Editing a minibinder against a Thermoplasma HxlR-type protein

The starting design is a helical minibinder of 94 residues that lies across helices, strands and a loop of its target, an HTH hxlR-type domain-containing protein from Thermoplasma.

Target sequence: MDKGETCPIVEAIREVGNENDLLVIRFLSDGSLGFNDMLRMAGNMSPKTLSNTLKRLQEKGIIARNVVSTQPFRVMYSLTQKGMDLKVVLNDLKAWGSKWLMTYNSYYVTNSQDSL

Starting binder: PSISDADLEEFLRLLAAGDENAALAFAAEKGFPPMADYLEGNYERIRELLKDPEKGRKVALDLAEVDDLFEDEAEAEAFADEFVRRFRKLAAEQ

The binder's second helix cradles target F73. From its third helix, D37 pairs with target R65 and Y77, while Y38 rests against target F35 and P47. The following loop meets target N36, and the fifth helix covers target P47, K48 and S51. All structures and outcomes here are model predictions, untested by experiment.

Problem: Binder A28, in the second helix, touches target F73. What follows from A to E at position 28?

Solution: Predicted binding is stronger, and this becomes the baseline. E28 keeps the F73 contact and forms a salt bridge with target R65, the likely source of the gain. Binder D37 adds a backbone hydrogen bond to target N36, while binder N21 loses its bond to target T70.

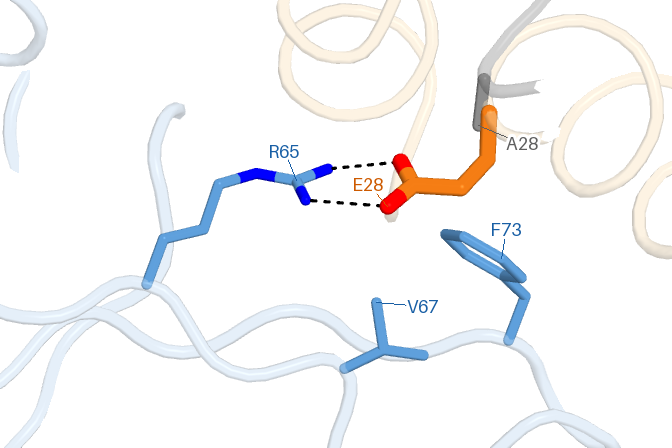
A to E at position 28, with the old side chain gray, the new one orange, and target R65, V67 and F73 blue. Here and below, any dashes link polar atoms that lie close in one sampled model; the description keeps to bonds found in a majority of the models.

Problem: Binder Y38 lies against target F35 and P47, with a backbone hydrogen bond to target N36. What does Y to V at position 38 do?

Solution: The edit is expected to reduce affinity, so Y38 stays. Valine retains only the F35 contact, probably being too short to span this hydrophobic patch.

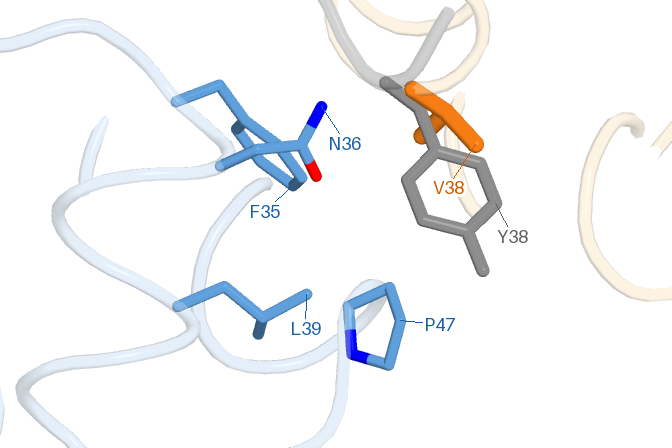
Y to V at position 38, beside target F35, N36, L39 and P47.

Problem: In the fifth helix, binder E65 touches target K48, while V66 meets target P47 and S51, with a backbone hydrogen bond to the latter. How about E to S at position 65 with V to S at position 66?

Solution: Computed binding goes down sharply, and both edits are discarded. The binder cannot be placed reliably, so its new contacts are unknown. Small polar serines may offer too little surface, though neither edit can be blamed alone.

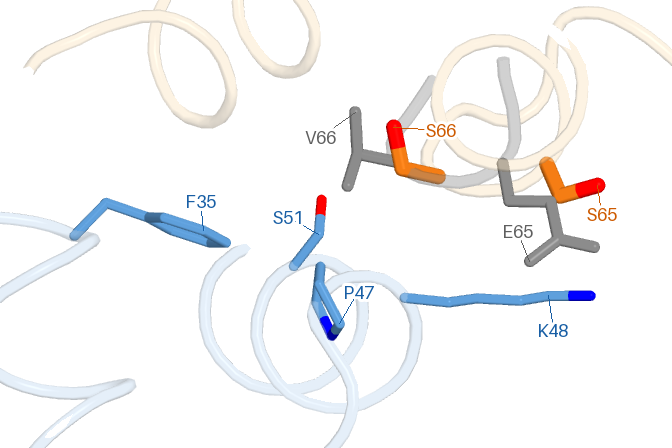
E to S at position 65 and V to S at position 66, near target F35, P47, K48 and S51.

Problem: Binder P33, in the third helix, makes a backbone hydrogen bond to target R65. What comes of P to V at position 33?

Solution: It is predicted to impair binding, and the baseline stands. Valine leans against R65 without the hydrogen bond, which suggests a poor trade beside a charged partner.

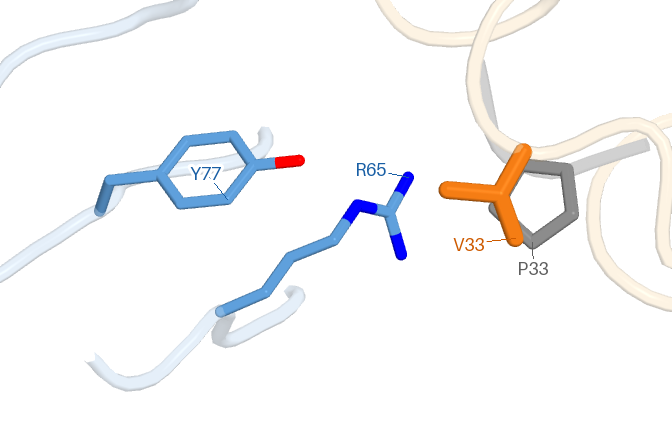
P to V at position 33, with target R65 and Y77.

Problem: Binder I46, in the fourth helix, has no consistent contact with the target. How does I to K at position 46 fare?

Solution: This edit is expected to enhance affinity and is carried forward. Lysine hydrogen-bonds to target N36, although binder D37 loses its backbone bond to that residue. The long, amine-tipped side chain apparently reaches a polar partner that isoleucine cannot use.

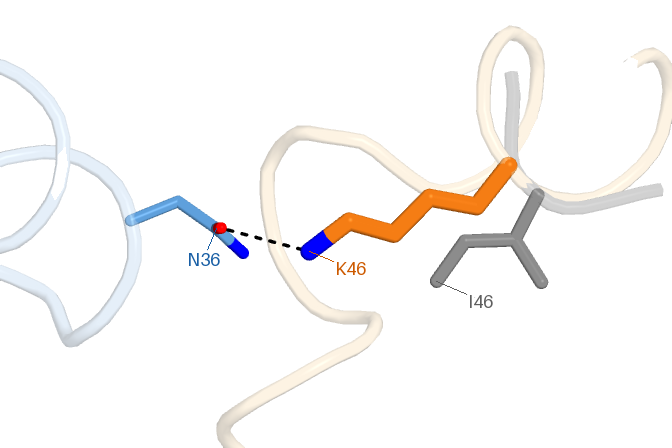
I to K at position 46, next to target N36.

Problem: Binder P33 now only grazes target R65, and binder N42, in the loop, rests against target N36. What happens with P to E at position 33 and N to D at position 42?

Solution: Computed binding goes up, and both edits join the baseline. E33 lies against R65, and D42 stays against N36. Added negative charge may suit this arginine-bearing surface, but neither forms a salt bridge, and their contributions cannot be separated.

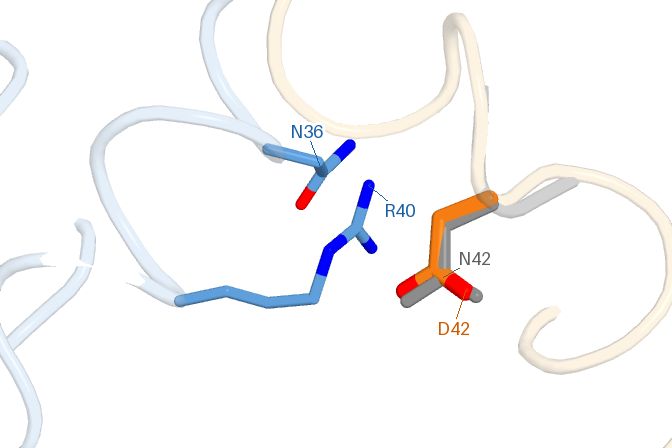
N to D at position 42, near target N36 and R40.

Problem: Binder A25, in the second helix, touches target F73. What is the effect of A to P at position 25?

Solution: Predicted binding is about the same, and A25 stays. Proline also touches F73. It often strains helices, but here a small nonpolar contact seems to suffice.

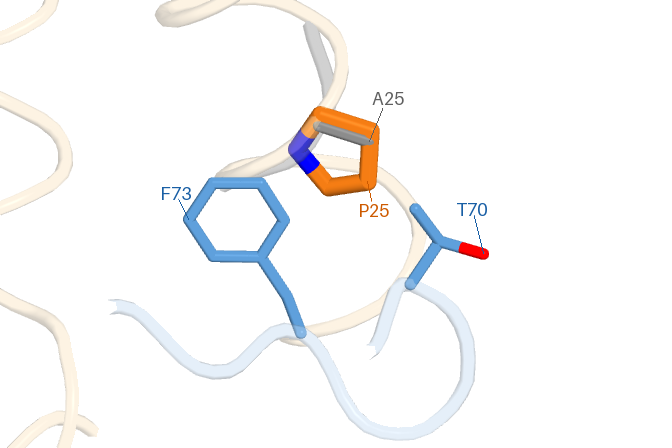
A to P at position 25, beside target T70 and F73.

Problem: Binder E28 forms a salt bridge with target R65 and touches target F73. What about E to Q at position 28?

Solution: The edit is predicted to be tolerated, without displacing the baseline. Glutamine keeps the F73 contact and hydrogen-bonds to R65, so a neutral polar partner appears adequate for this arginine.

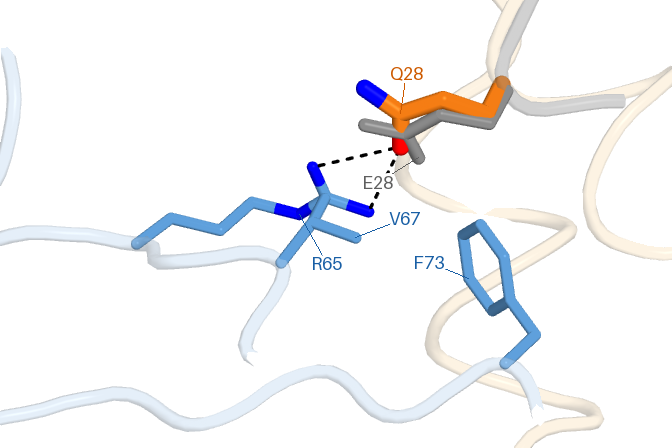
E to Q at position 28, with target R65, V67 and F73.

Problem: Binder V66 sits against target P47 and S51. Where does V to Y at position 66 lead?

Solution: Predicted binding is much weaker, so valine remains. Tyrosine additionally reaches target F35 and K48, but the backbone hydrogen bond to S51 disappears and binder Y38 loses contact with F35. The bulky ring probably intrudes on space that Y38 needs.

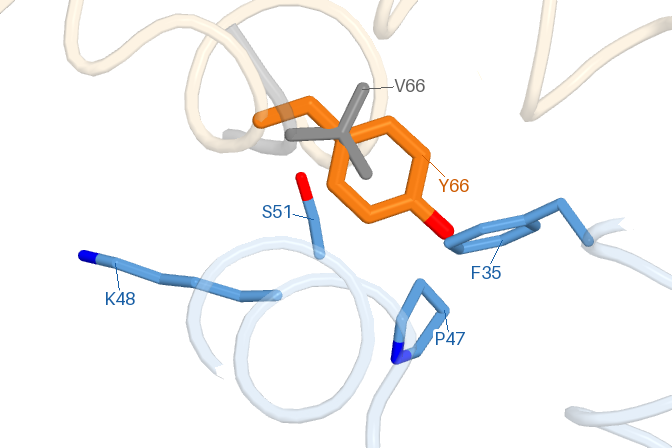
V to Y at position 66, among target F35, P47, K48 and S51.

Problem: Binder L24, in the second helix, leans on target F73. What does L to I at position 24 bring?

Solution: Computed binding holds roughly level, and leucine is retained. Isoleucine meets F73 too, and binder D37 regains its backbone bond to target N36. These similarly sized hydrophobic side chains seem interchangeable here.

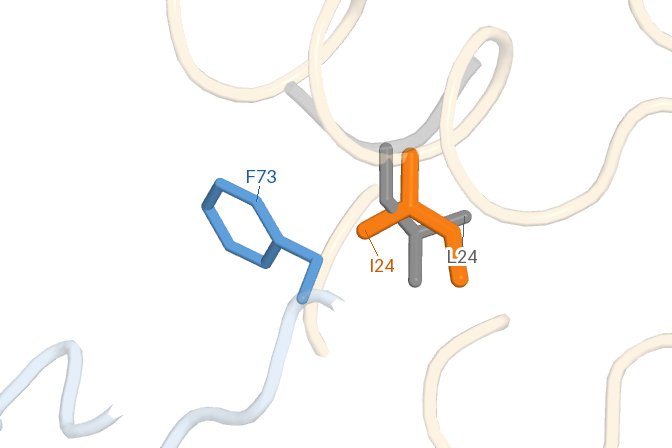
L to I at position 24, against target F73.

Problem: Binder E28 pairs with target R65 alongside target F73. How does a round with E to K at position 28 turn out?

Solution: It is predicted to be severely damaging and is dropped. Lysine still touches F73, but the salt bridge is gone, and binder D37 no longer nestles against target Y77. Since alanine and glutamine are both workable here, repulsion from R65 is the likely cause.

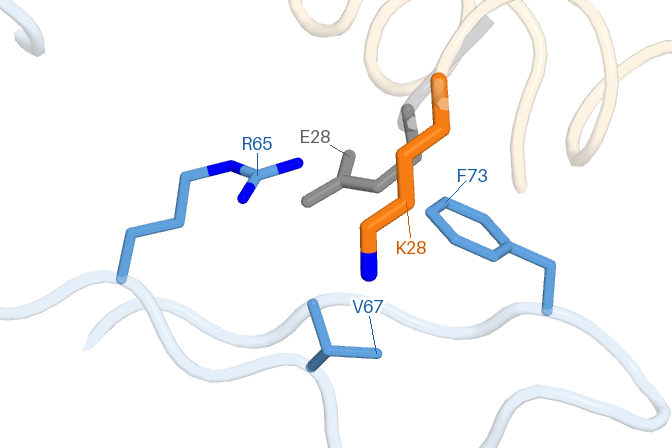
E to K at position 28, near target R65, V67 and F73.

Problem: Binder N21, in the second helix, touches target Q71 and in this baseline hydrogen-bonds to the target backbone at T70 and F73. Binder P34, in the third, just brushes target S51. What follows from N to D at position 21 with P to Y at position 34?

Solution: Expected affinity hardly changes, and neither edit is kept. D21 holds the F73 bond and touches target P72, giving up T70 and Q71. Y34 meets target S51 and K55 and hydrogen-bonds to target Q58, while binder E33 gains a backbone bond to target R65. Gains and losses may cancel.

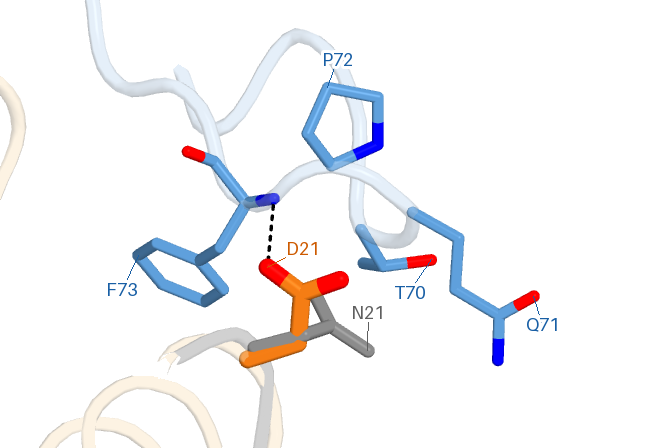
N to D at position 21, beside target T70, Q71, P72 and F73.

Problem: Binder N21 holds the target loop at T70, Q71 and F73, and binder Y38 spans target F35 and P47. What about N to E at position 21 with Y to M at position 38?

Solution: The pair is expected to reduce affinity greatly, and the baseline stands. E21 touches only target P72. M38 keeps F35 and the backbone bond to target N36 but misses P47. Lost loop hydrogen bonds, the lost ring, or both could be responsible.

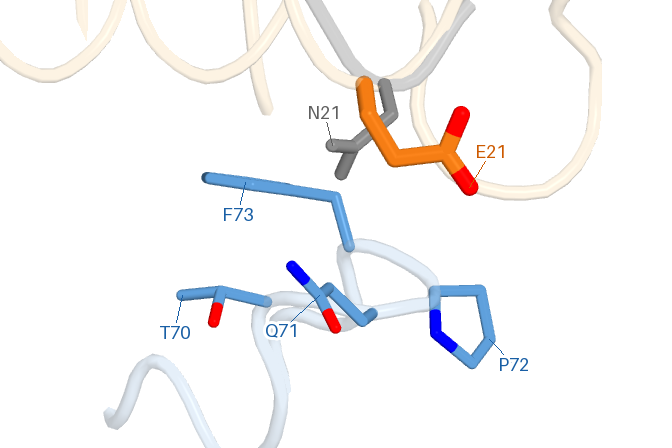
N to E at position 21, with target T70, Q71, P72 and F73.

Problem: Binder E40, in the loop, touches target R74 and makes a backbone hydrogen bond to target N36. What does E to A at position 40 do?

Solution: Predicted binding is essentially unchanged, and E40 stays. Alanine preserves the backbone bond but leaves R74, which forms a salt bridge with binder E20 instead, perhaps compensating.

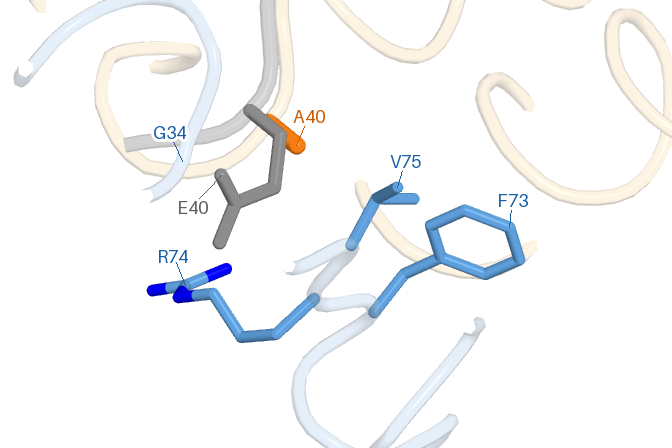
E to A at position 40, near target G34, F73, R74 and V75.

Problem: Binder V66 contacts target P47 and S51. How does V to F at position 66 fare?

Solution: Computed binding goes down, and the edit is set aside. Like tyrosine, phenylalanine adds target F35 and K48, loses the backbone bond to S51 and separates binder Y38 from F35. Ring bulk therefore seems costly even without a hydroxyl.

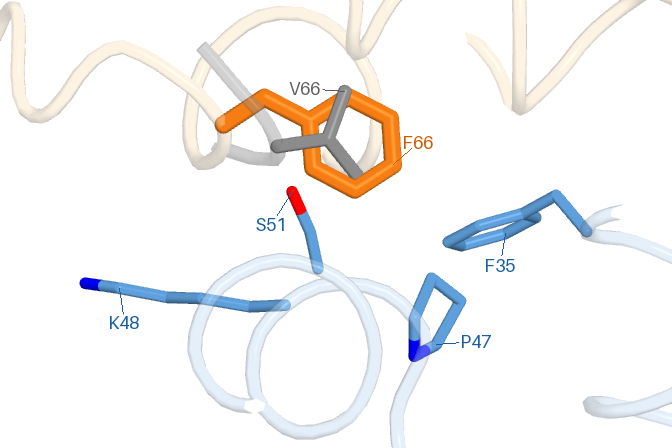
V to F at position 66, among target F35, P47, K48 and S51.

Problem: The ring of binder Y38 meets target F35 and P47. What comes of Y to F at position 38?

Solution: This is predicted to be tolerated, with no clear gain, so tyrosine remains. Phenylalanine preserves both contacts and the backbone bond to target N36, suggesting that the hydroxyl is dispensable.

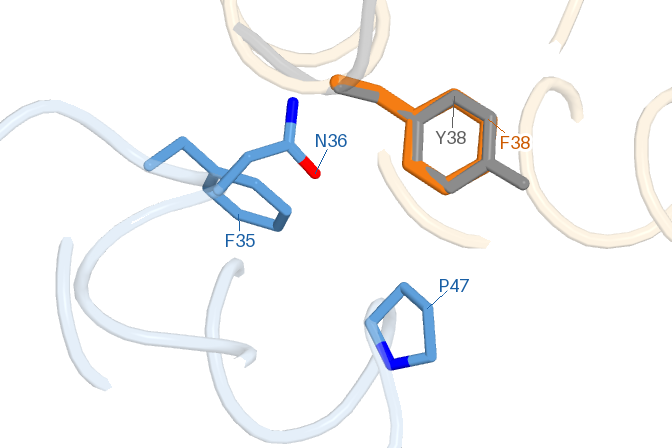
Y to F at position 38, beside target F35, N36 and P47.

Problem: Binder E33 lies against target R65, and binder Y38 against target F35 and P47. What happens with E to Q at position 33 and Y to W at position 38?

Solution: Together they are predicted to impair binding severely, and neither is adopted. Q33 still touches R65, but W38 keeps only the backbone bond to target N36. New contacts from binder D37, E40 and V66 to target N36, V75 and F35, respectively, do not compensate. Tryptophan may be too large, although this round does not isolate it.

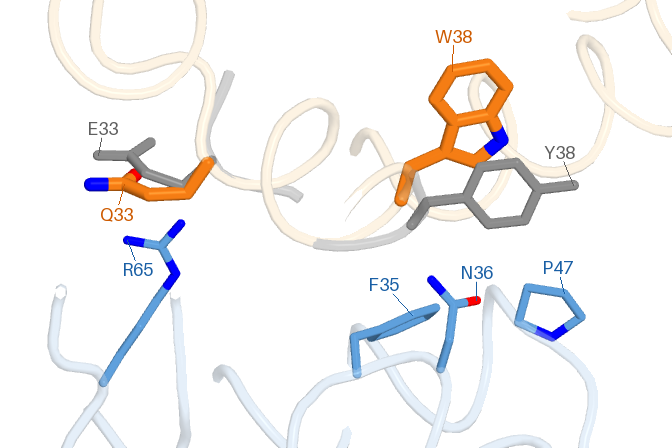
E to Q at position 33 and Y to W at position 38, with target F35, N36, P47 and R65.

Problem: Binder Y38 bridges target F35 and P47. What is the effect of Y to Q at position 38?

Solution: Predicted binding is far weaker, and the baseline holds. Glutamine keeps F35 and the backbone bond to target N36 but loses P47. Binder E65 also leaves target K48, and binder V66 loses its bond to target S51. A flexible polar side chain probably replaces the ring poorly, loosening the fifth helix's hold as well.

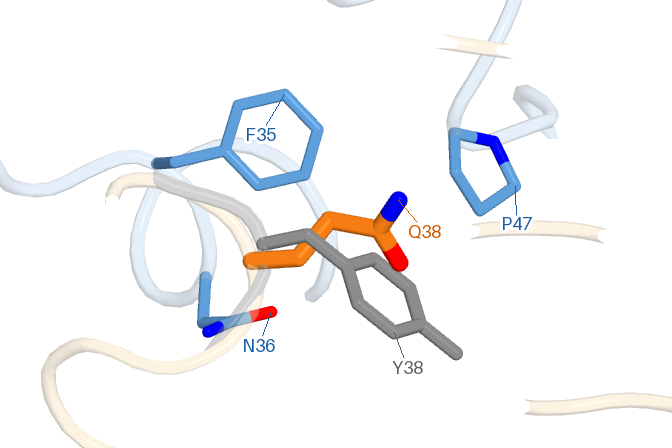
Y to Q at position 38, near target F35, N36 and P47.

The best design overall carries A to E at position 28, P to E at position 33, N to D at position 42 and I to K at position 46. Its predicted binding is much stronger than the starting design's, and its interface is modelled with confidence.

Final binder: PSISDADLEEFLRLLAAGDENAALAFAEEKGFEPMADYLEGDYERKRELLKDPEKGRKVALDLAEVDDLFEDEAEAEAFADEFVRRFRKLAAEQ

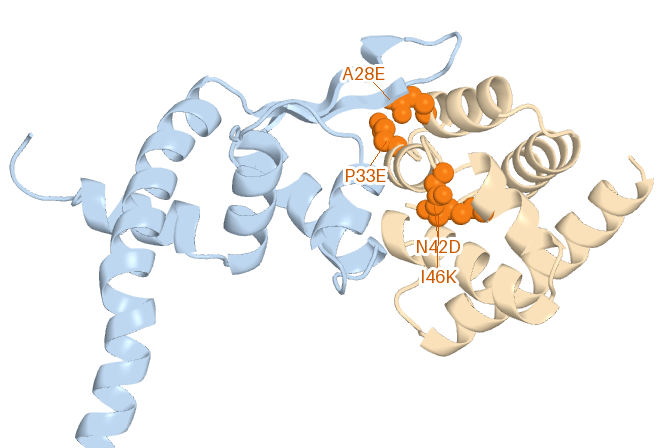
The final complex, with the target pale blue, the binder pale orange, and side chains that differ from the start as orange spheres.

What does this target want from a binder? The predictions favor tyrosine or phenylalanine at binder position 38, spanning target F35 and P47, beside a compact valine at 66. They accept modest nonpolar side chains at binder positions 24 and 25 around target F73, with binder N21 hydrogen-bonding to that loop's backbone. For target R65 they favor glutamate or glutamine at binder position 28, and for target N36 a lysine at 46. Binder E33 and D42 are favored as a pair. Binder D37 and D62 also sit in the interface, though no edit tests them.

The predictions argue against lysine at binder position 28, valine at 33, aromatic rings at 66, paired serines at 65 and 66, and replacements at 38 that lose target P47. Touching more of the target brings no assured gain in predicted binding, especially when a new side chain displaces a well-placed neighbor.